# Mutating a minibinder against a Flammeovirga Hpt protein

The target is an Hpt domain-containing protein from Flammeovirga.

Target sequence: MDTLFFKTYSSIPLLKQNVWLKFKTFAREDQLKLLIETFGNDVHDLVDATRQGIAQNSKMKVKRSLHTLKGMAATVGASRLQFIAQKAESLDPQLIRKNHLIEEIEKCGNASVKEMNNS

Starting minibinder: LEEIERAVRERGGEPVALEYALEYMAETYERPGAVSEDVPPENAPEAARFLYKVLRKVRRRRRAQ

The two are predicted to dock like this:
């Protein structure tokens, strides 16, 4: 991963507000909390699945979990998480490990959830 | 999106407004060849699955209240 990647990645907002606002507009507070909890739990499960795929050196398992993460992130407007999941999903698992991308993906997912709670 | 907002408004901000929105979005992504500026076409199945998961949880919580 190069300097241009991290410059682009850092410039992408955690939440694309026009997407996320759809859920905020229609949700009662308890429903919004349930959505955020579901998203956060699924992010953690997918990060764990990706770690397992890396440990197994399984490109297929890593791609499947990151593809799911990418789609789920896009759905709720987690645009920064979507971006890094997309870039990582096509990489060899050993490159993901070597560049510490799973740690960055996890950090980004946690930040996205925090932003949802503060928005 | 305007259609979702109108439908919810016509129902007077019904307690089930999020359920209507989730179902509408999930059905849209289930259609073959679905196109969205927000969700890439290759991710439509994953988007629909997540939306239906949330919908089921929201319905379950409402019925338990």
């Amino acid at each position: 991963m190069d300097t241009l990647f991290f410059k682009t990645y850092s410039s992408i907002p955690l939440l694309k507000q026009n997407v996320w606002l759809k859920f905020k507009t229609f949700a009662r507070e308890d429903q919004l909390k349930l959505l955020i909890e579901t998203f956060g739990n699924d992010v953690h499960d997918l990060v764990d699945a990706t770690r397992q795929g890396i440990a197994q050196n399984s490109k297929m398992k890593v791609k499947r979990s990151l593809h799911t993460l990418k789609g789920m992130a896009a759905t709720v407007g987690a645009s920064r998480l979507q971006f890094i999941a997309q870039k990582a999903e096509s990489l060899d698992p050993q490159l993901i490990r070597k560049n510490h991308l799973i740690e960055e993906i996890e950090k980004c997912g946690n930040a996205s959830v925090k932003e949802m709670n503060n928005s | 999106l305007e259609e979702i907002e109108r439908a919810v408004r016509e129902r007077g901000g019904e307690p089930v407004a999020l359920e209507y929105a989730l179902e509408y979005m999930a059905e849209t992504y289930e259609r073959p060849g679905a196109v969205s500026e927000d969700v890439p076409p290759e991710n439509a199945p994953e988007a629909a699955r997540f939306l239906y998961k949330v919908l089921r949880k929201v319905r379950r919580r409402r019925r338990a209240q």

All structures and binding effects described here were computed, not measured.

## Ile4→Leu, Glu5→Arg, Leu18→Phe and Val39→Ile

In the starting binder, the first template, Ile4 and Glu5 touched target Phe26, Leu18 lay against target Phe26, Ala27 and Gln31, and Val39 met target Ala74. With all four replaced, predicted binding was stronger, and this mutant became the template. Leu4 additionally reached target Lys22, Phe18 target Phe23, and Ile39 target Thr75. Broader nonpolar packing probably helped, though no mutation was tested alone.

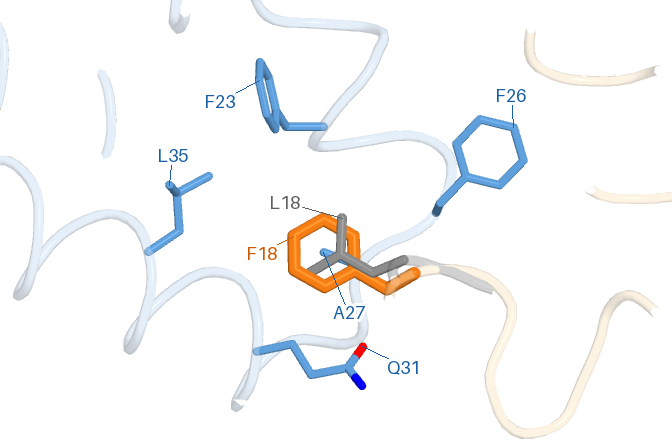
Leu18→Phe beside target Phe23, Phe26, Ala27 and Gln31, with the old side chain gray, the new one orange and the target blue. Here and below, any dashes link polar atoms that lie close in one sampled model; the discussion ignores those that don't recur across predictions.

## Glu42→His, Ala47→Leu, Phe50→Met and Arg61→Phe

Glu42 sat against target His67, Ala47 against target Thr75, and Arg61 against target Leu34. Phe50 nestled among target Leu35, Thr38, Phe39, Met72 and Val76. The calculation strongly disfavored this mutant and found no reliable binding arrangement. Losing the ring or crowding position 47 could have contributed.

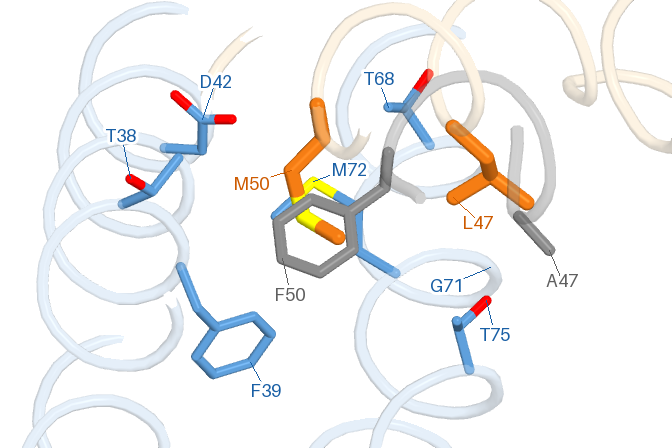
Phe50→Met and Ala47→Leu near target Phe39, Gly71, Met72 and Thr75.

## Leu51→His and Val58→Met

On the binder's third helix, Leu51 contacted target Phe23 and Thr75, and Val58 target Gln31. The mutant was expected to be a much weaker binder. His51 kept both neighbors and hydrogen-bonded to Thr75, while Met58 added target Leu34. One new hydrogen bond may not have repaid the cost of burying a polar ring.

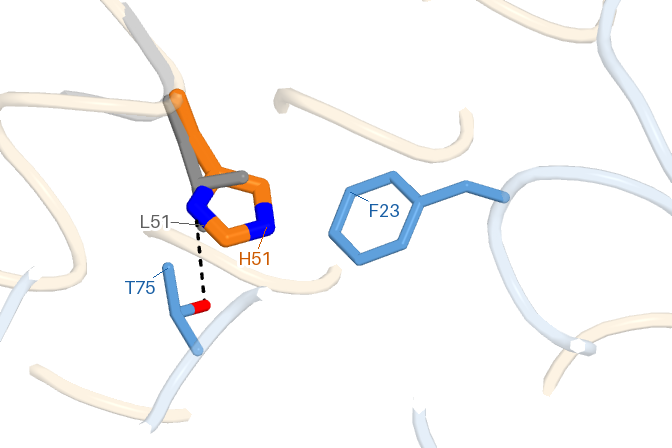
Leu51→His with target Phe23 and Thr75.

## Leu1→Asp, Phe50→Val, Lys57→Ser and Arg61→Lys

Leu1 rested on target Lys22 and Thr25, Phe50 filled its hydrophobic pocket, and Lys57 and Arg61 shared target Leu34, with Lys57 also touching target Thr38. Predicted binding was far weaker. No trustworthy pose emerged, plausibly because the smaller side chains removed too much packing surface.

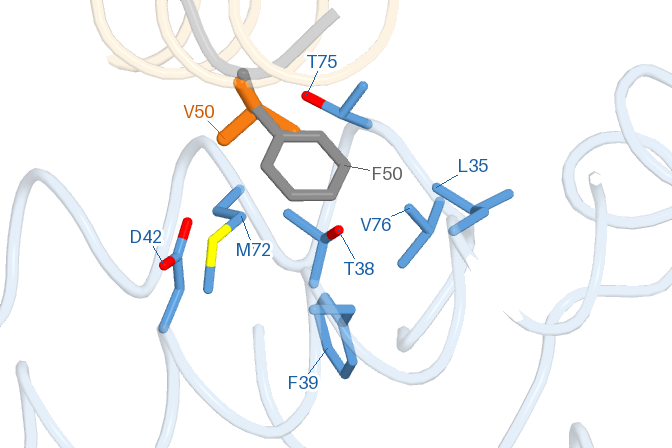
Phe50→Val laid onto the template's pose, near target Leu35, Phe39, Met72 and Val76.

## Phe18→Leu, Tyr20→Asn and Pro40→Ala

Phe18 lay against target Phe23, Phe26, Ala27 and Gln31. Tyr20 had no steady partner, and Pro40 only grazed target Ala74 and Gln82. Predicted binding was essentially unchanged, and the template stayed. Leu18 lost Phe23 but held the rest, while Asn20 and Ala40 made no lasting contacts, suggesting that position 18 did not require a ring.

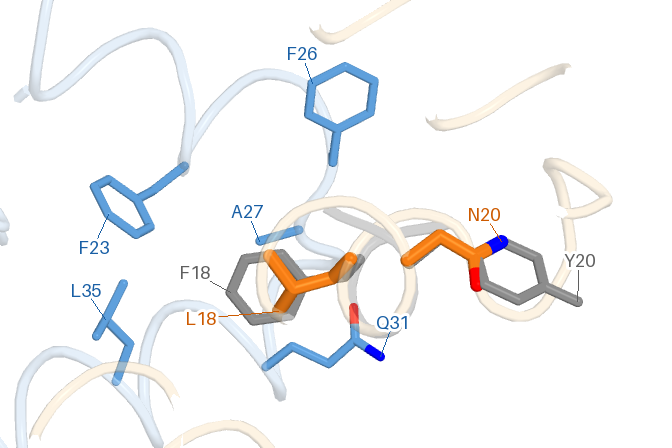
Phe18→Leu and Tyr20→Asn, with target Phe23, Phe26, Ala27 and Gln31.

## Leu4→Ile and Val16→Lys

Leu4, in the first helix, touched target Lys22 and Phe26, whereas Val16 lay in a loop without steady target contact. These mutations were predicted to stabilize the complex and were carried forward. The restored Ile4 kept both neighbors, Lys16 found none, and binder Leu1 gained target Phe26. Such small differences did not clearly explain the gain.

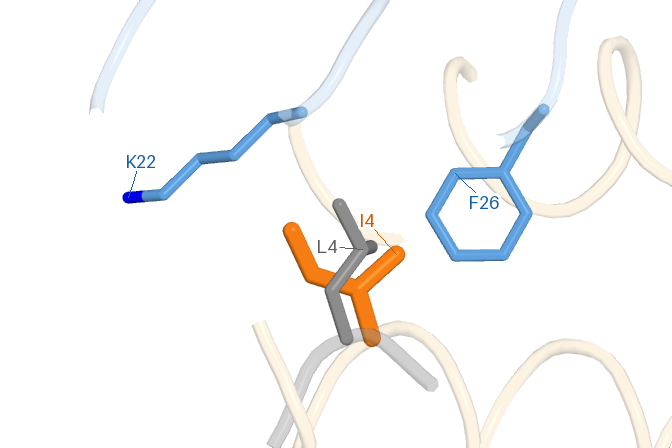
Leu4→Ile beside target Lys22 and Phe26.

## Leu1→Val, Ala17→Arg, Ala47→Ile and Gln65→Asn

Leu1 now spanned target Leu21, Lys22, Thr25 and Phe26, and Ala47 met target Thr75. Ala17 and Gln65 merely brushed target Phe26 and Asp30, respectively. The mutations were predicted to destabilize the complex severely. Val1 retained only Phe26, Arg17 leaned on that ring, Asn65 had no steady partner, and Ile47 added target Gly71. Binder Asp38 lost its salt bridge to target Lys22. Shorter reach at position 1 and extra bulk at 47 were plausible causes.

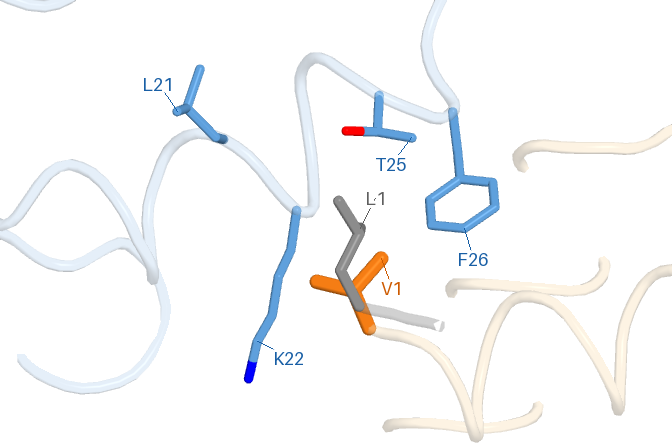
Leu1→Val with target Leu21, Lys22, Thr25 and Phe26.

## Asn43→Glu, Phe50→Tyr and Lys57→Trp

Asn43 hydrogen-bonded to the backbone of target His67 and touched target Lys70 and Gly71. Phe50 occupied the pocket, and Lys57 lay along target Leu34 and Thr38. This mutant was heavily disfavored by the calculation, which could not place it confidently. Glutamate lacks asparagine's side-chain hydrogen-bond donor, and tyrosine might have buried an unpaired hydroxyl, but neither effect was isolated.

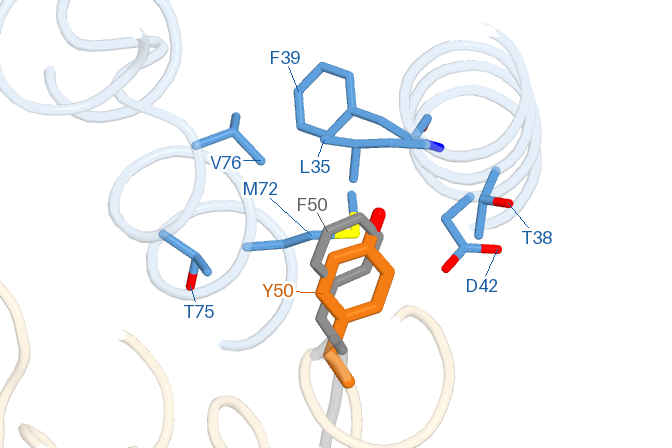
Phe50→Tyr laid onto the template's pose, near target Phe39, Asp42, Met72 and Val76.

## Glu14→Pro and Tyr52→Arg

Neither Glu14, in a loop, nor Tyr52, on the third helix, steadily touched the target. The calculation had no real preference, so the template remained. Both replacements also stayed clear of the target, which probably explained the tolerance.

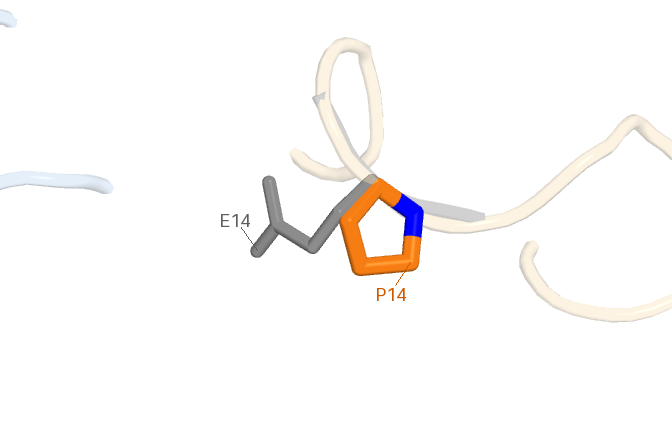
Glu14→Pro, with no target residue close enough to draw.

## Ile4→Val, Ile39→Thr and Ala47→Tyr

Ile4 touched target Lys22 and Phe26, Ile39 covered target Ala74 and Thr75, and Ala47 also met Thr75. A weaker binder was expected from this combination. Val4 lost Lys22, and Thr39 lost both partners. Tyr47 reached target Gly71 and Ala74 and made a backbone hydrogen bond with Thr75, but binder Asp38 and Glu42 let go of target Lys22 and His67. The new contacts apparently did not compensate.

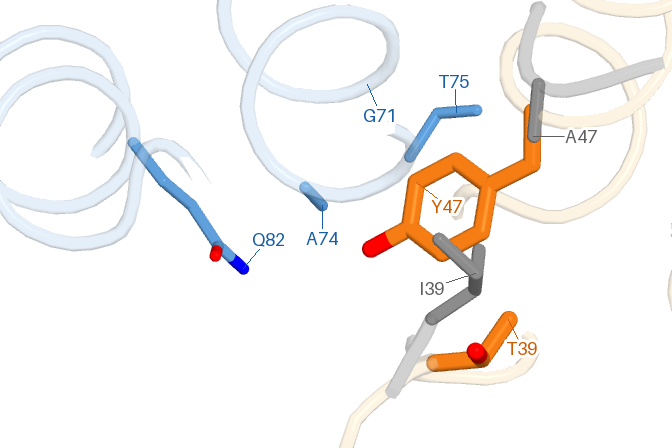
Ala47→Tyr and Ile39→Thr near target Gly71, Ala74 and Thr75.

## Ala44→Leu, Tyr52→Arg and Arg61→Leu

Of these third-helix residues, only Arg61 steadily touched the target, at Leu34. The calculation favored the mutant, which became the template. Leu61 packed against target Asp30 as well as Leu34, and binder Gln65 hydrogen-bonded to Asp30. Leu44 and Arg52 made no steady contacts, but both leucine and arginine suit helices, so effects within the binder were also possible.

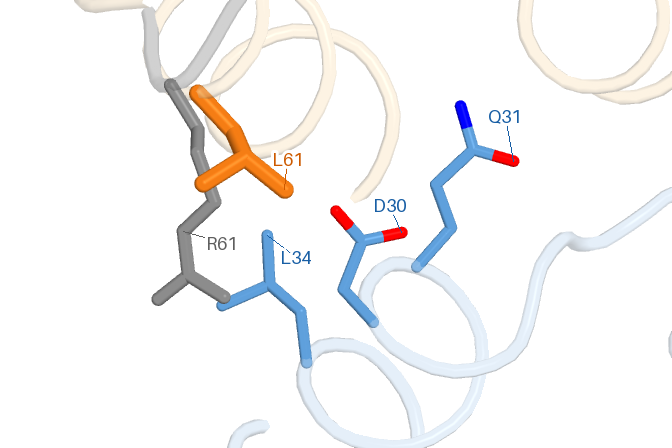
Arg61→Leu beside target Asp30, Gln31 and Leu34.

## Leu1→Asp and Ala17→Met

Leu1 covered target Leu21, Lys22, Thr25 and Phe26, while Ala17 just skimmed Phe26. Predicted binding weakened. Met17 settled against Phe26, but Asp1 scarcely reached even Lys22. This patch seemed to reward nonpolar coverage more than an opposite charge near the lysine.

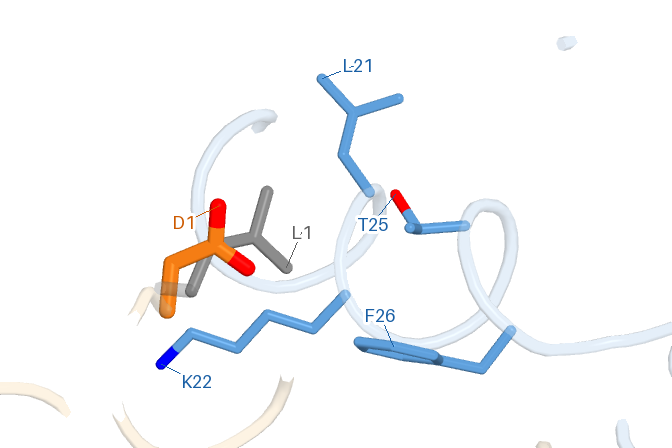
Leu1→Asp with target Leu21, Lys22, Thr25 and Phe26.

## Glu42→Asp, Ala47→Asp, Phe50→Trp and Val58→Ser

Glu42 contacted target His67 and formed a salt bridge with target Lys70. Ala47 met target Thr75, Phe50 filled the pocket, and Val58 touched target Gln31. Predicted binding held about level, and the template was kept. Binder Asp42 lost the salt bridge, while Asp47 and Ser58 hydrogen-bonded to Thr75 and Gln31, respectively. Trp50 preserved the pocket contacts, added Thr75 and hydrogen-bonded to the target's own Asp42. The pocket appeared to accept a larger ring, though gains and losses may have canceled.

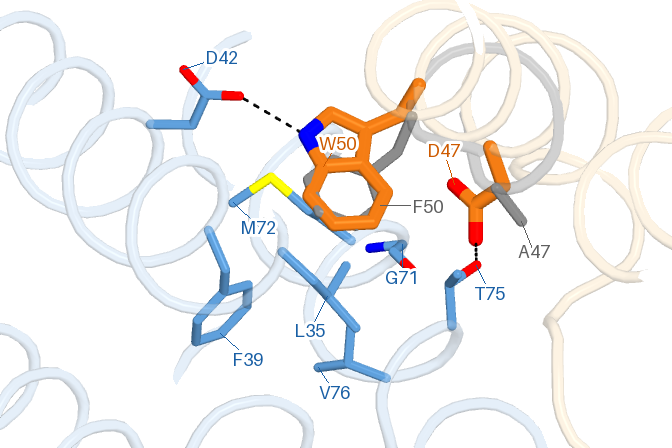
Phe50→Trp and Ala47→Asp near target Phe39, Asp42, Met72 and Thr75.

## Ile39→Thr and Ala47→Asp

Ile39 and Ala47 both packed against target Thr75, and Ile39 also against target Ala74. This pair was predicted to destabilize the complex greatly. The binder shifted, leaving Thr39 without steady contact and Asp47 against target Phe26, and binder Asp38 lost its salt bridge. Since Asp47 had been tolerated in other company, Ile39 may have helped anchor the pose.

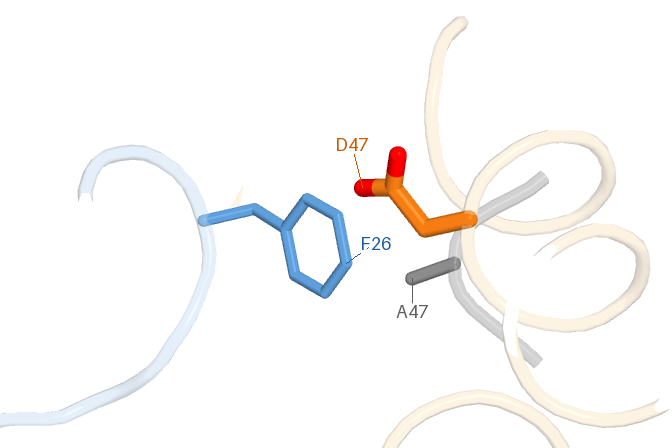
Ala47→Asp near target Phe26, with the template laid onto the mutant's pose.

## Glu14→Asp, Pro15→Glu, Tyr20→Ala and Pro40→Asp

Glu14 and Tyr20 had no steady partners, Pro15 grazed target Arg28, and Pro40 grazed target Ala74 and Gln82. The mutant was expected to bind more weakly. No replacement held a target contact, and binder Leu1, Ile39 and Glu42 each lost some packing. Removing two prolines may have loosened the loops, although Pro40→Ala had been tolerated.

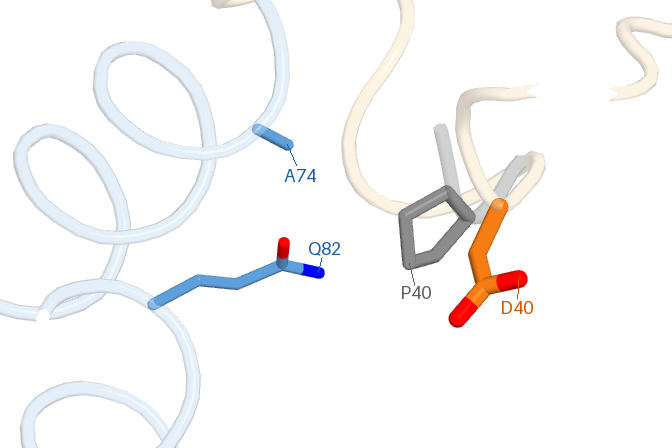
Pro40→Asp near target Ala74 and Gln82.

## Met25→Tyr and Lys57→Asn

Met25, in the second helix, touched target Phe23, and Lys57 stretched along target Leu34 and Thr38. The calculation disfavored the pair. Asn57 kept Leu34 but traded packing on Thr38 for a hydrogen bond. Tyr25 contacted target Lys22 instead of Phe23, while binder Leu1 and Ile4 lost Lys22, suggesting that the ring displaced useful neighbors.

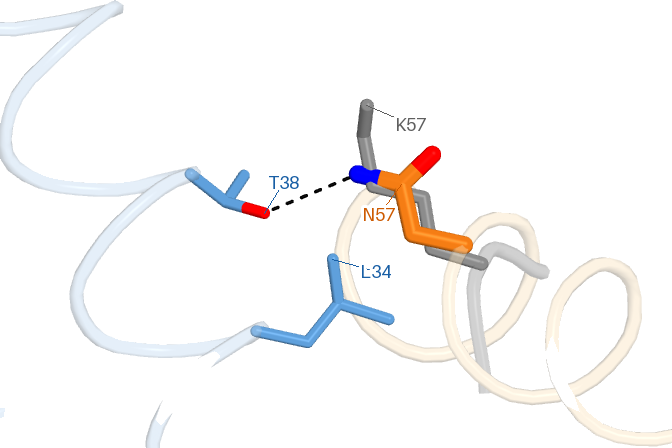
Lys57→Asn with target Leu34 and Thr38.

## Leu22→Gln and Glu42→Leu

Leu22 rested against target Phe23, while Glu42 engaged target His67 and Lys70. Predicted binding fell sharply, and no dependable pose was found. Each swap plausibly mismatched its surroundings, putting a polar amide against an aromatic ring and a hydrocarbon beside a positive charge.

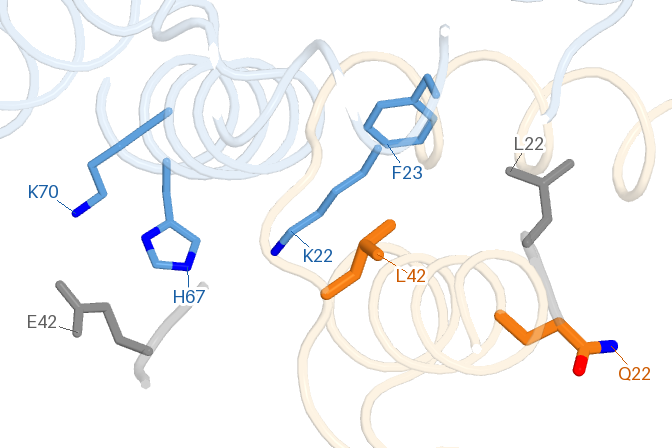
Glu42→Leu and Leu22→Gln laid onto the template's pose, near target Phe23, His67 and Lys70.

## Phe18→Leu, Thr28→Ala and Leu61→Arg

Phe18 touched target Phe23, Phe26, Ala27 and Gln31, Leu61 met target Asp30 and Leu34, and Thr28 had no steady partner. The mutant was expected to bind about as well as the template, which was retained. Leu18 lost Phe23, Arg61 lost Asp30, and Ala28 stayed uninvolved. Small gains elsewhere may have compensated, but neither Phe18 nor Leu61 appeared essential.

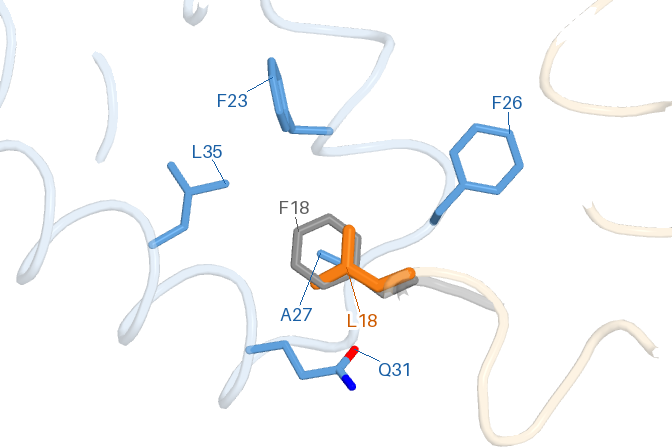
Phe18→Leu beside target Phe23, Phe26, Ala27 and Gln31.

## The best design and what the target wants

The best design carried Glu5→Arg, Val16→Lys, Leu18→Phe, Val39→Ile, Ala44→Leu, Tyr52→Arg and Arg61→Leu. Its predicted binding was far stronger than the starting binder's, with a confidently modelled interface.

Final sequence: LEEIRRAVRERGGEPKAFEYALEYMAETYERPGAVSEDIPPENLPEAARFLRKVLRKVRRLRRAQ

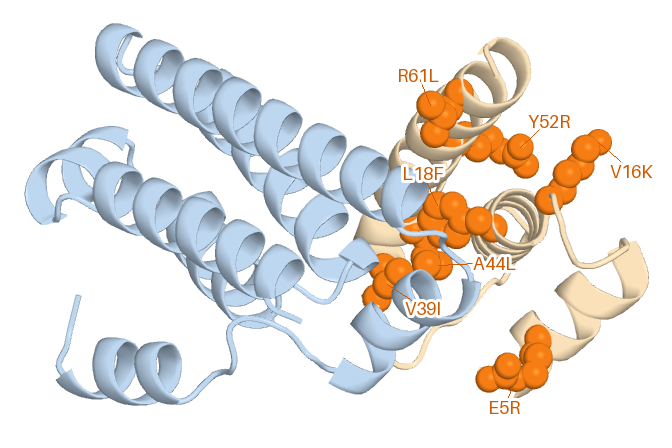
The final complex, with the target pale blue, the binder pale orange and side chains that differ from the start as orange spheres.

The predictions favored nonpolar coverage of target Phe23 and Phe26. Binder Leu1, Ile4, Val8, Ala21 and either Phe or Leu at 18 surrounded Phe26, while Leu22, Met25 and Leu51 covered Phe23. They also favored a large aromatic side chain, Phe or Trp, at binder position 50, in the pocket lined by target Leu35, Phe39, Met72 and Val76. Near target Thr75, the preferred pairing was binder Ile39 with a small Ala47.

At the polar edges, the favored designs kept binder Asp38 near target Lys22, an acidic residue at 42 and Asn43 near target His67 and Lys70, and Lys53 near target Asp42. Binder Val54 and the long Lys57 covered target Thr38.

Because mutations always came in groups, the warnings are inferences. The calculations argued against shortening binder position 1, placing polar side chains at 22, 39 or 51, adding bulk at 47, using Met, Val or Tyr at 50, and giving up nonpolar packing merely to gain a hydrogen bond.